Mutating a helical minibinder against Hexamita inflata cathepsin B

The target, cathepsin B from Hexamita inflata (possibly a single domain of it): MKEYNEISYQDMPVNEMQQALVKGPITAVFNVYEDFMFYTGGIYEHVYGQLLDYHRAEVVGYDEEAGVEYWKIKLSFGPDFGEKGFVKIAKGQNECQIESYAISYDV

The starting binder, 92 residues long: PPLTEKEKKKLVLKYAMQLLEVFREDLKKDGVTDKEIDVIVYMLKVPAKDLMEFYVNKGEVVTEEKMKELYEVFKKSGLEKKYVEKARKALQ

The two are predicted to dock like this:
């Protein structure tokens, strides 16, 4: 019996994150780089620029676009950031360490 | 002495406007049209402000040299091309 509100993963396989998403959105912490701040759509991969901070993100799903897999992320940057407040970050390569610090809540 | 929240907001806006001027100049040097630049700069208002908040909240001074480096980030990350494409679609 689980009495805790939090399940966290570190260095977990991508498929465990996908399985956790069946129950609902999960929280991840990722590296925010300078180029991320200019994100305007498409699948983000860090290319150039310095680390700004670590940021909490709500992972709401995953999908594929033109053969590239991605996580769909909701951020607290407002509805004008990214694609209506959502960002797509490349999946499967630990992009910005997004696959290293995932947290799911078992409610 | 640490800046007040009002002073931080003013500095963020000052830095954001300076960054947008650097970007306007450098976009022009890269052959982007004035109409496209106007659209791009409009789209960059919020990103520029949010980025400067990160630096100001850390107590960092943002120099003109850093702002030119941020244009190189924008360009080398492929974002100049993406913004130009979006501006062209918006002008159609």
């Amino acid at each position: 019996m689980k009495e805790y509100n939090e399940i966290s993963y570190q260095d977990m396989p991508v498929n465990e994150m996908q399985q956790a998403l069946v129950k609902g959105p999960i929280t991840a912490v990722f590296n925010v780089y300078e180029d991320f701040m200019f994100y305007t759509g498409g699948i983000y991969e860090h290319v150039y620029g310095q680390l700004l901070d670590y940021h909490r993100a709500e992972v709401v799903g995953y999908d594929e676009e033109a053969g590239v897999e991605y996580w769909k992320i909701k951020l607290s940057f407002g509805p004008d950031f990214g694609e209506k407040g959502f960002v797509k970050i490349a999946k499967g390569q630990n992009e910005c360490q997004i696959e290293s610090y995932a947290i799911s809540y078992d409610v | 002495p640490p800046l007040t929240e009002k002073e931080k907001k003013k500095l963020v806006l000052k830095y954001a406007m300076q960054l947008l001027e650097v970007f306007r100049e450098d976009l022009k040097k890269d052959g982007v049209t004035d109409k496209e630049i106007d659209v791009i700069v409009y789209m960059l208002k919020v990103p520029a402000k949010d980025l400067m908040e990160f630096y100001v909240n850390k107590g960092e001074v943002v120099t003109e040299e850093k702002m030119k480096e941020l244009y190189e980030v924008f360009k080398k990350s492929g974002l100049e091309k993406k913004y130009v494409e979006k501006a062209r679609k918006a002008l159609q």

The site on the target centered on a helical stretch carrying the acidic E34 and D35 and the hydrophobic M37 and F38. Around it lay the strand residues L52 and D53 and loops bearing T40, Y48, G49, Q50, F77 and F81. The starting binder met the target mainly through helices 2, 3 and 4, with F23 reaching in from helix 1.

All structures and binding effects here were computed, and none has been tested experimentally. Each candidate was made from the best design so far, which I call the baseline, and compared with it.

1. For S77→M, the computed result was much weaker binding to the target. In helix 3 of the binder, S77 had rested against target D35 and hydrogen-bonded to both D35 and the backbone of Y48. With methionine there, the binder could not be placed reliably. A long side chain with no hydroxyl probably suited this close, polar spot poorly, and the starting design remained the baseline.

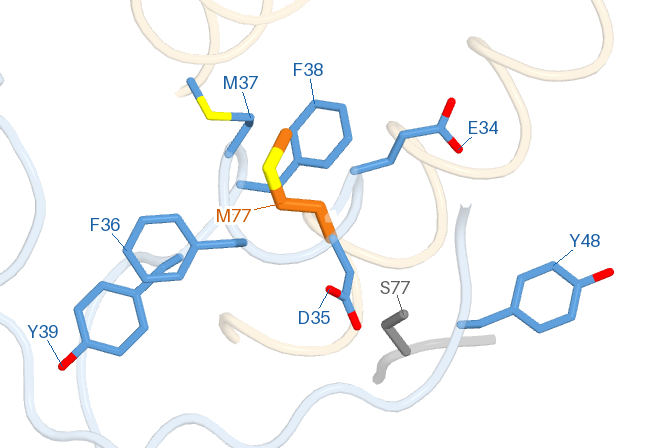
S77→M overlaid on the earlier pose, with the old side chain gray, the new one orange and target residues, including D35 and Y48, blue. Dashes in these pictures mark polar contacts in a single prediction; the discussion ignores those that don't recur across predictions.

2. Introduced together, F23→L and L51→I gave a predicted affinity that was badly compromised. Binder F23 had touched target F38, and the smaller leucine made no lasting contact. I51 kept target M37, F38 and L52 and added E34, while F38 gained binder P47 as a neighbor and lost its packing with Y83. Poorer aromatic cover around F38 is a plausible cause, though neither mutation was tested alone.

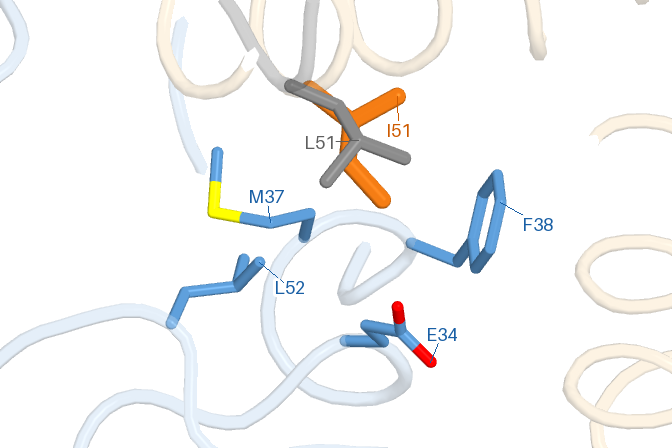
L51→I with target E34, M37, F38 and L52.

3. The mutation was K66→H, and the binder's modeled hold on the target became looser. From helix 3, the lysine had formed a salt bridge with target E34 and a hydrogen bond to Q50. Histidine managed only a hydrogen bond to E34. Being shorter and mostly uncharged at neutral pH, it was presumably a poorer partner for the carboxylate.

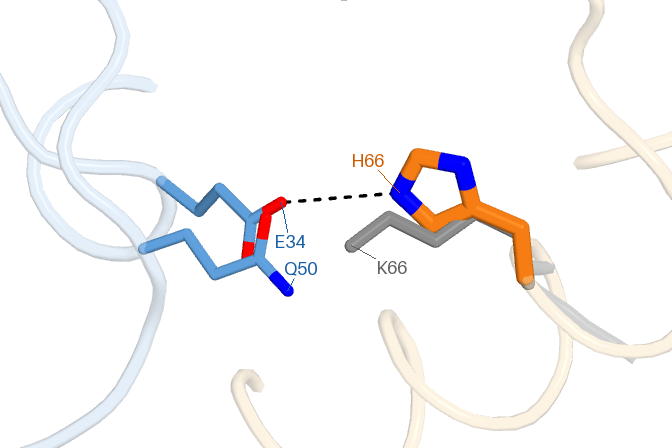
K66→H beside target E34 and Q50.

4. Computed binding for K86→Q was essentially unaltered. The lysine in helix 4 had leaned against target T40, and glutamine hydrogen-bonded to that residue instead. Threonine offers both a methyl group and a hydroxyl, so this looked like an even trade. The baseline kept K86.

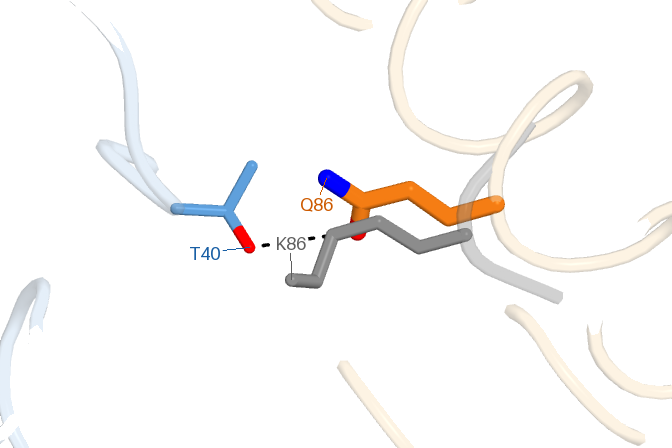
K86→Q next to target T40.

5. With F54→L and E72→K in the binder, the expected affinity was severely reduced. F54 in helix 2 had covered target M37, L52 and D53, whereas E72 in helix 3 had only grazed Y48. No dependable complex emerged from which to read new contacts. Losing the broad aromatic ring seemed the likelier problem, but the charge reversal could also have contributed.

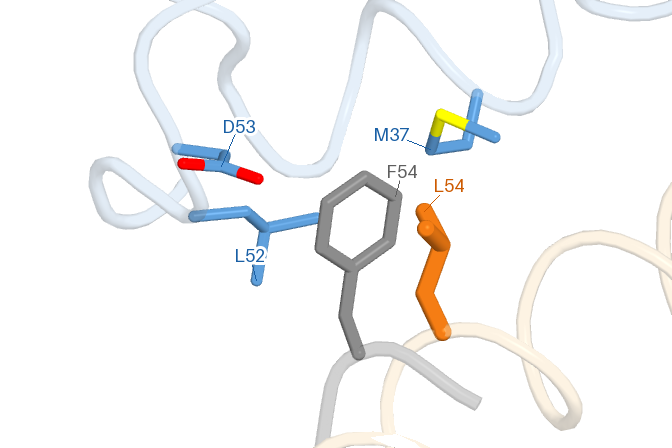
F54→L with target M37, L52 and D53.

6. This candidate combined K58→I and S77→N, and its predicted hold was far looser. Binder K58, in helix 2, had hydrogen-bonded to the backbone of target L52, which an isoleucine side chain cannot do. Asparagine stayed polar but added bulk where serine had fitted against target D35 and Y48. The binding arrangement became uncertain, and the two effects could not be separated.

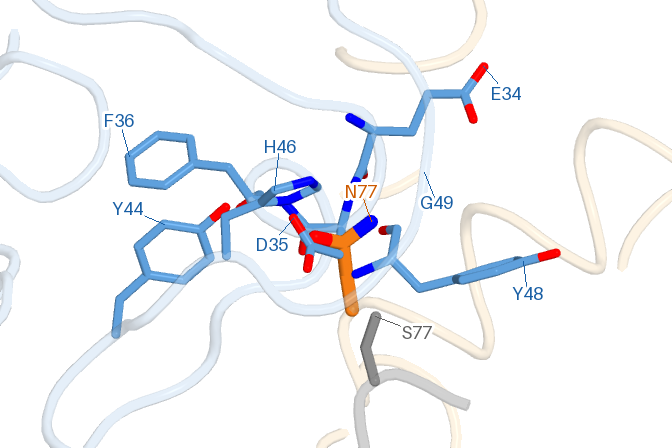
S77→N overlaid on the earlier pose, near target D35, Y44, H46 and Y48.

7. For L79→V, binding was computed to be weaker. Leucine in helix 4 had reached target D35 and F38, while valine reached only F38. Binder L51 also lost touch with F38, and binder S77 lost its hydrogen bonds to D35 and the Y48 backbone. The shorter, β-branched side chain may have changed how the neighboring helices sat on the target.

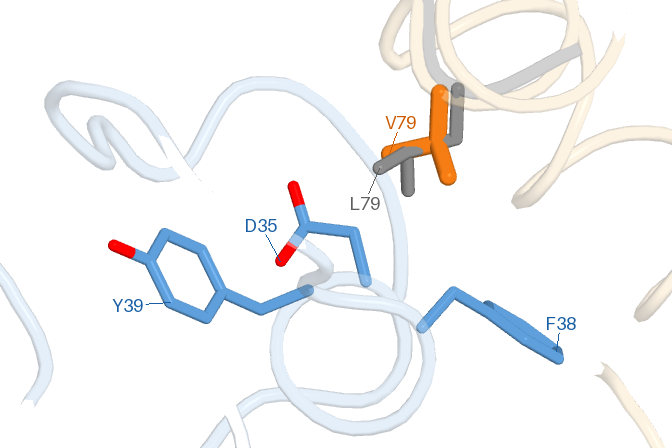
L79→V with target D35, F38 and Y39.

8. Placed in the binder, K58→R gave a lower predicted affinity. Arginine kept both the positive charge and the hydrogen bond to the backbone of target L52, so the contacts did not explain the loss. Even a conservative swap that preserves an interaction needs checking.

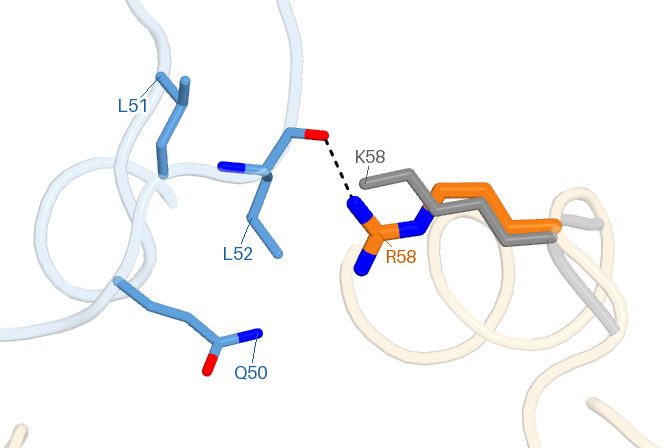
K58→R beside target Q50, L51 and L52.

9. The mutations were E72→N and L79→N, and the modeled hold became tighter. Binder N72 hydrogen-bonded to target Y48, which the glutamate had only brushed. N79 stayed against target F38 and hydrogen-bonded to the backbone of D35. As with L79→V, binder L51 lost F38 and S77 lost its hydrogen bonds, so the new amide interactions may have outweighed those losses. Neither mutation could be credited alone, and both entered the baseline.

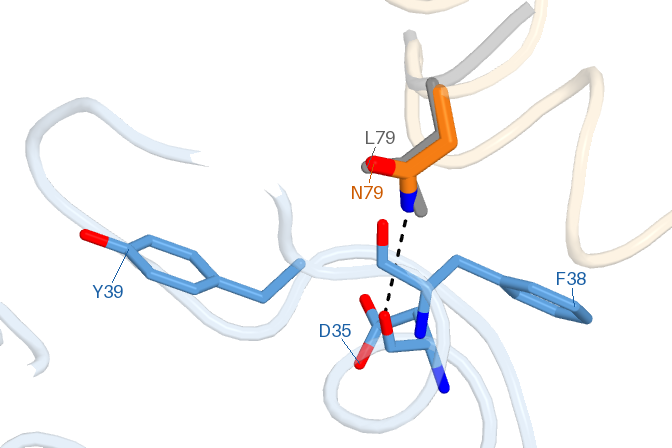
L79→N with target D35, F38 and Y39.

10. The calculation for K58→G gave much weaker binding. The hydrogen bond to the backbone of target L52 disappeared, and glycine supplied no stable contact in its place. Glycine also tends to destabilize helices, which may have added to the cost. Taken with the arginine result, this suggested that lysine's particular reach and shape mattered.

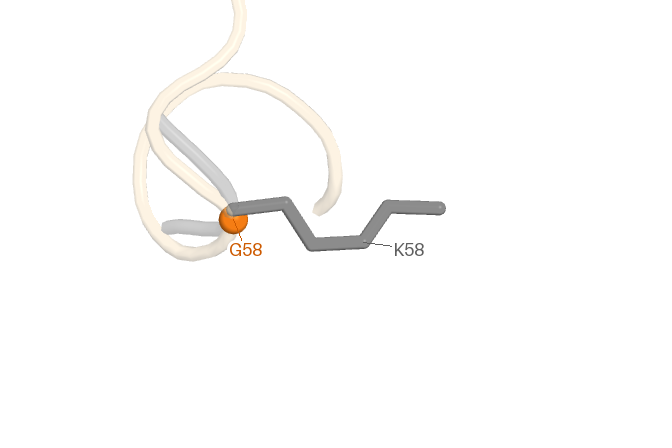
K58→G with the old binder overlaid on the new pose and no target residue close enough to draw.

11. Introducing T4→S left the predicted affinity about the same. This residue sat in a loop near the binder's N terminus, where neither threonine nor serine engaged the target consistently. Little would be expected from removing a methyl group there, and the baseline kept T4.

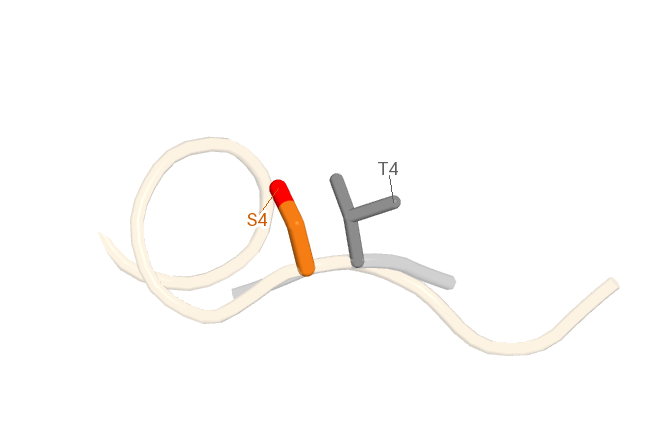
T4→S, with no target residue near enough to show.

12. With K82→Y, the expected hold on the target was looser. The lysine in helix 4 had only skimmed target T40 and G41, and tyrosine settled against both. The added contact did not account for the outcome. One possibility is that a positive charge was more useful than a ring near this acidic target.

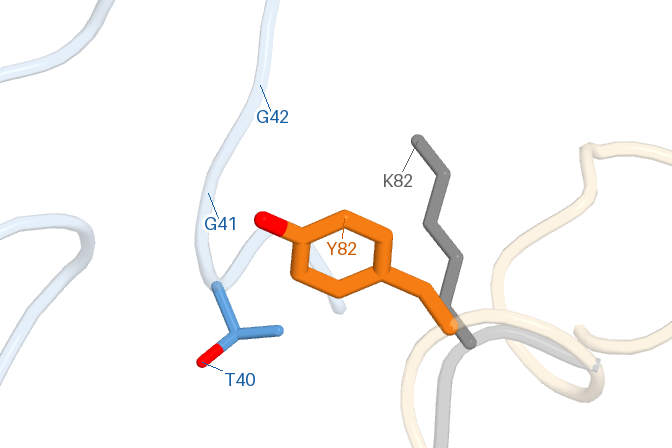
K82→Y beside target T40, G41 and G42.

13. For K58→I with Y83→V, computed binding was much weaker. Neither new side chain held a target contact. The binder lost the K58 bond to the L52 backbone, along with Y83's bond to the F38 backbone and its packing against F38 and T40. Binder L44, L51 and F54 also parted from target F38, L52 and M37, respectively. New contacts from binder L51 to F38 and K86 to the T40 backbone apparently fell well short of compensating.

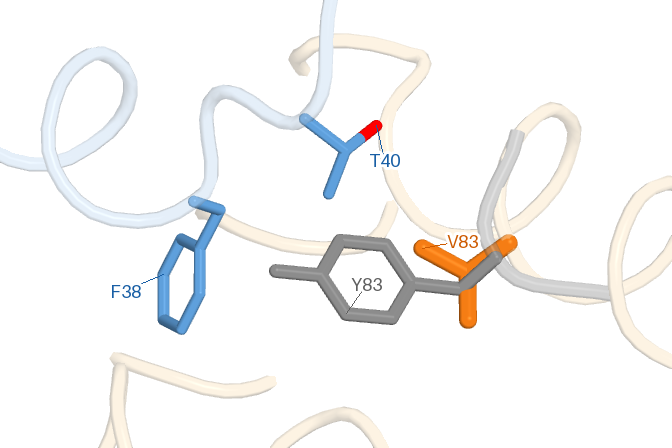
Y83→V with target F38 and T40.

14. Introduced as a pair, N72→E and V73→H sharply lowered the predicted affinity. The first restored the original glutamate in place of the asparagine that had bonded to target Y48. The second put a larger, polar ring where valine had nestled among target E34, D35, Y48 and G49. The complex could not be modeled with confidence, so crowding at binder position 73 remained only a reasonable guess.

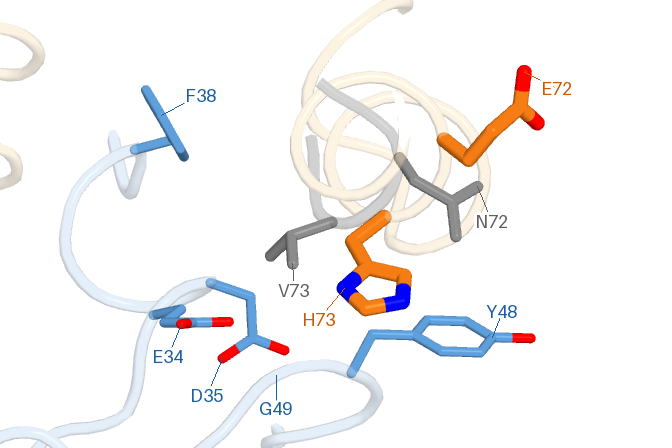
V73→H and N72→E with target E34, D35, F38, Y48 and G49.

15. The mutation was K10→E, and the predicted hold was tighter. Neither residue at this helix 1 position made a persistent target contact, although binder L51 regained its contact with target F38. The charge reversal may have acted indirectly, through the way the binder's helices sat together, but the contacts offered no firm explanation. E10 joined N72 and N79 in the baseline.

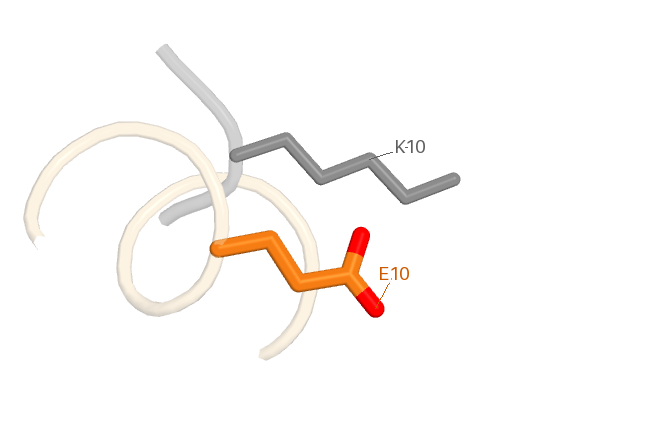
K10→E, with no target residue within drawing distance.

16. On this baseline, S77→M was computed to bind much more weakly. By now the serine simply lay against target D35. Methionine touched D35, Y44 and V47, and binder K82 and K86 gained hydrogen bonds to target G41 and T40, but binder Y83 stopped packing against F38. Since serine had no target hydrogen bonds left to lose, bulk seemed the better explanation for both methionine results.

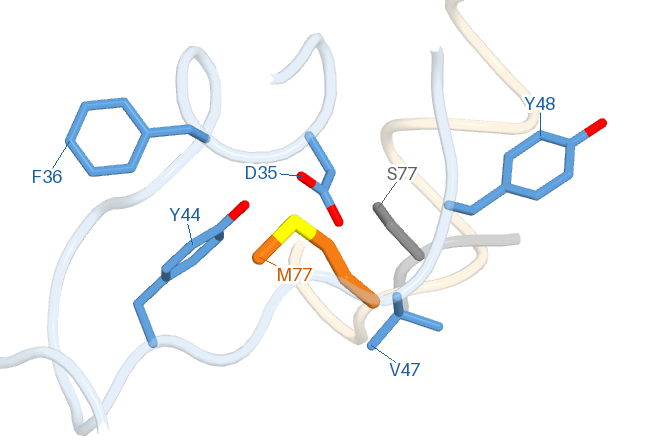
S77→M among target D35, F36, Y44, V47 and Y48.

17. Together, P47→F and V73→L gave a modeled affinity that was greatly diminished. Binder P47 in helix 2 had made only glancing contact with target M37, while V73 had sat among E34, D35, Y48 and G49. No trustworthy placement was found for this candidate. It was again consistent with limited room at position 73, though replacing proline with a large aromatic residue could also have reshaped helix 2.

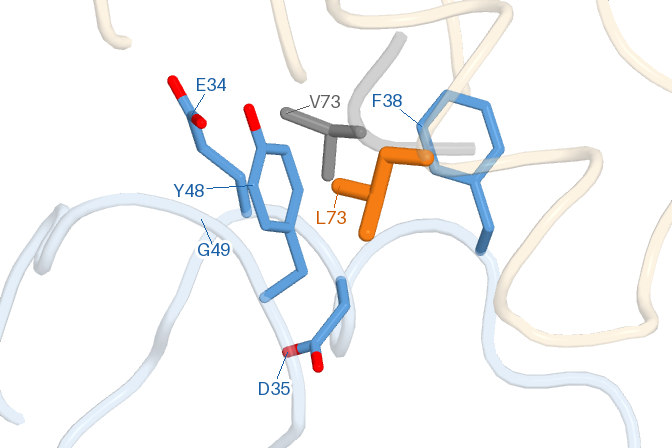
V73→L with target E34, D35, F38, Y48 and G49.

18. After Y83→P, the binder's predicted hold was far looser. Tyrosine had hydrogen-bonded to the backbone of target F38 and lain against F38 and T40. Proline scarcely reached T40, and binder N79 lost its contact with F38 too. Besides removing the ring and hydroxyl, proline probably distorted helix 4, since it lacks the backbone NH that a helix relies on.

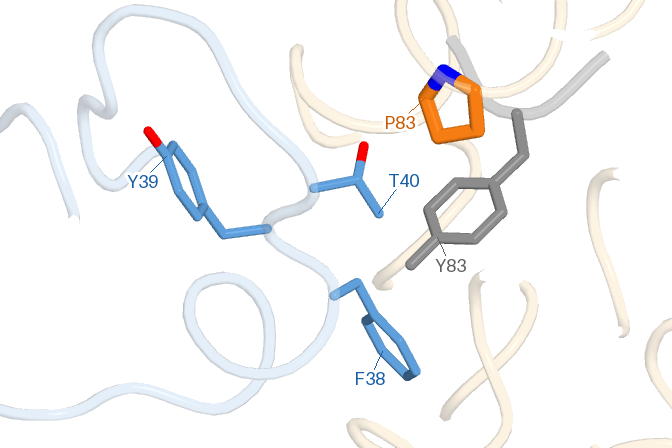
Y83→P beside target F38, Y39 and T40.

19. For D50→I, the computed result was tighter binding. The aspartate in helix 2 had hardly touched target M37, F77 and F81, whereas isoleucine packed against all of them. Binder K86 also gained a hydrogen bond to the backbone of target T40. A carboxylate is costly to bury against methionine and phenylalanine, so a hydrophobic side chain was probably the better match. This mutation was kept.

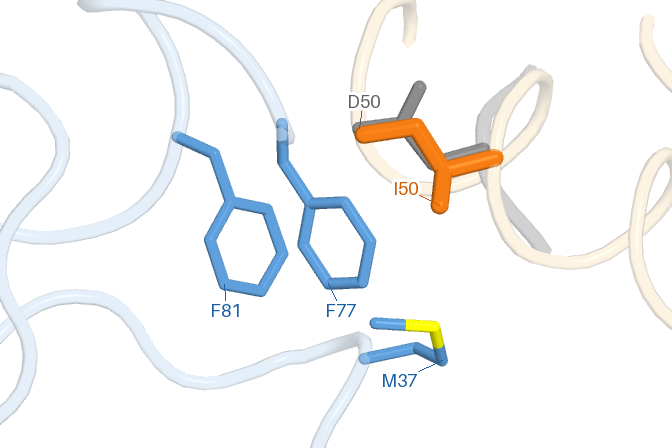
D50→I with target M37, F77 and F81.

The best design overall was candidate 19, which carried K10→E, D50→I, E72→N and L79→N: PPLTEKEKKELVLKYAMQLLEVFREDLKKDGVTDKEIDVIVYMLKVPAKILMEFYVNKGEVVTEEKMKELYNVFKKSGNEKKYVEKARKALQ

Its interface was modeled with confidence, and it was predicted to bind far better than the starting design.

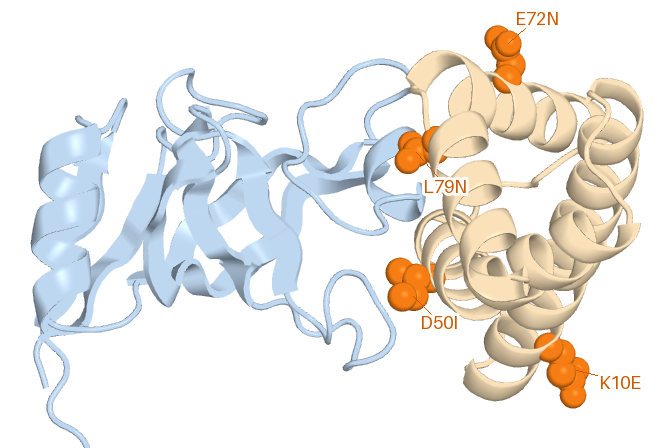
The final complex, with the target pale blue, the binder pale orange and the side chains that differ from the start as orange spheres.

For this target, the predictions favored broad hydrophobic coverage. Binder F23, L44, L51, F74 and Y83 surrounded target F38, while I50, L51 and F54 covered the surface formed by M37, L52, F77 and F81. Position 50 gave the clearest case for a nonpolar side chain over an acidic one. Aromatic residues at 23, 54 and 83 looked worth keeping, although 23 and 54 were changed only alongside other positions.

Around that center, the predictions favored particular polar partners: lysine at binder position 58 for the backbone of target L52, and lysine at 66 for E34, which binder Y55 also hydrogen-bonded. Asparagines at 72 and 79 helped as a pair, though their new hydrogen bonds did not persist in the final model. Glutamate at 10 helped without a direct contact, and position 86 accepted either lysine or glutamine.

The predictions also favored keeping binder V73 and S77 small where helix 3 met target D35 and Y48. Every candidate that enlarged either fared much worse, though only S77→M was tested alone. Other choices to avoid were glycine or arginine at 58, histidine at 66, valine at 79, proline at 83 and tyrosine at 82, the last of which added contact yet weakened predicted binding.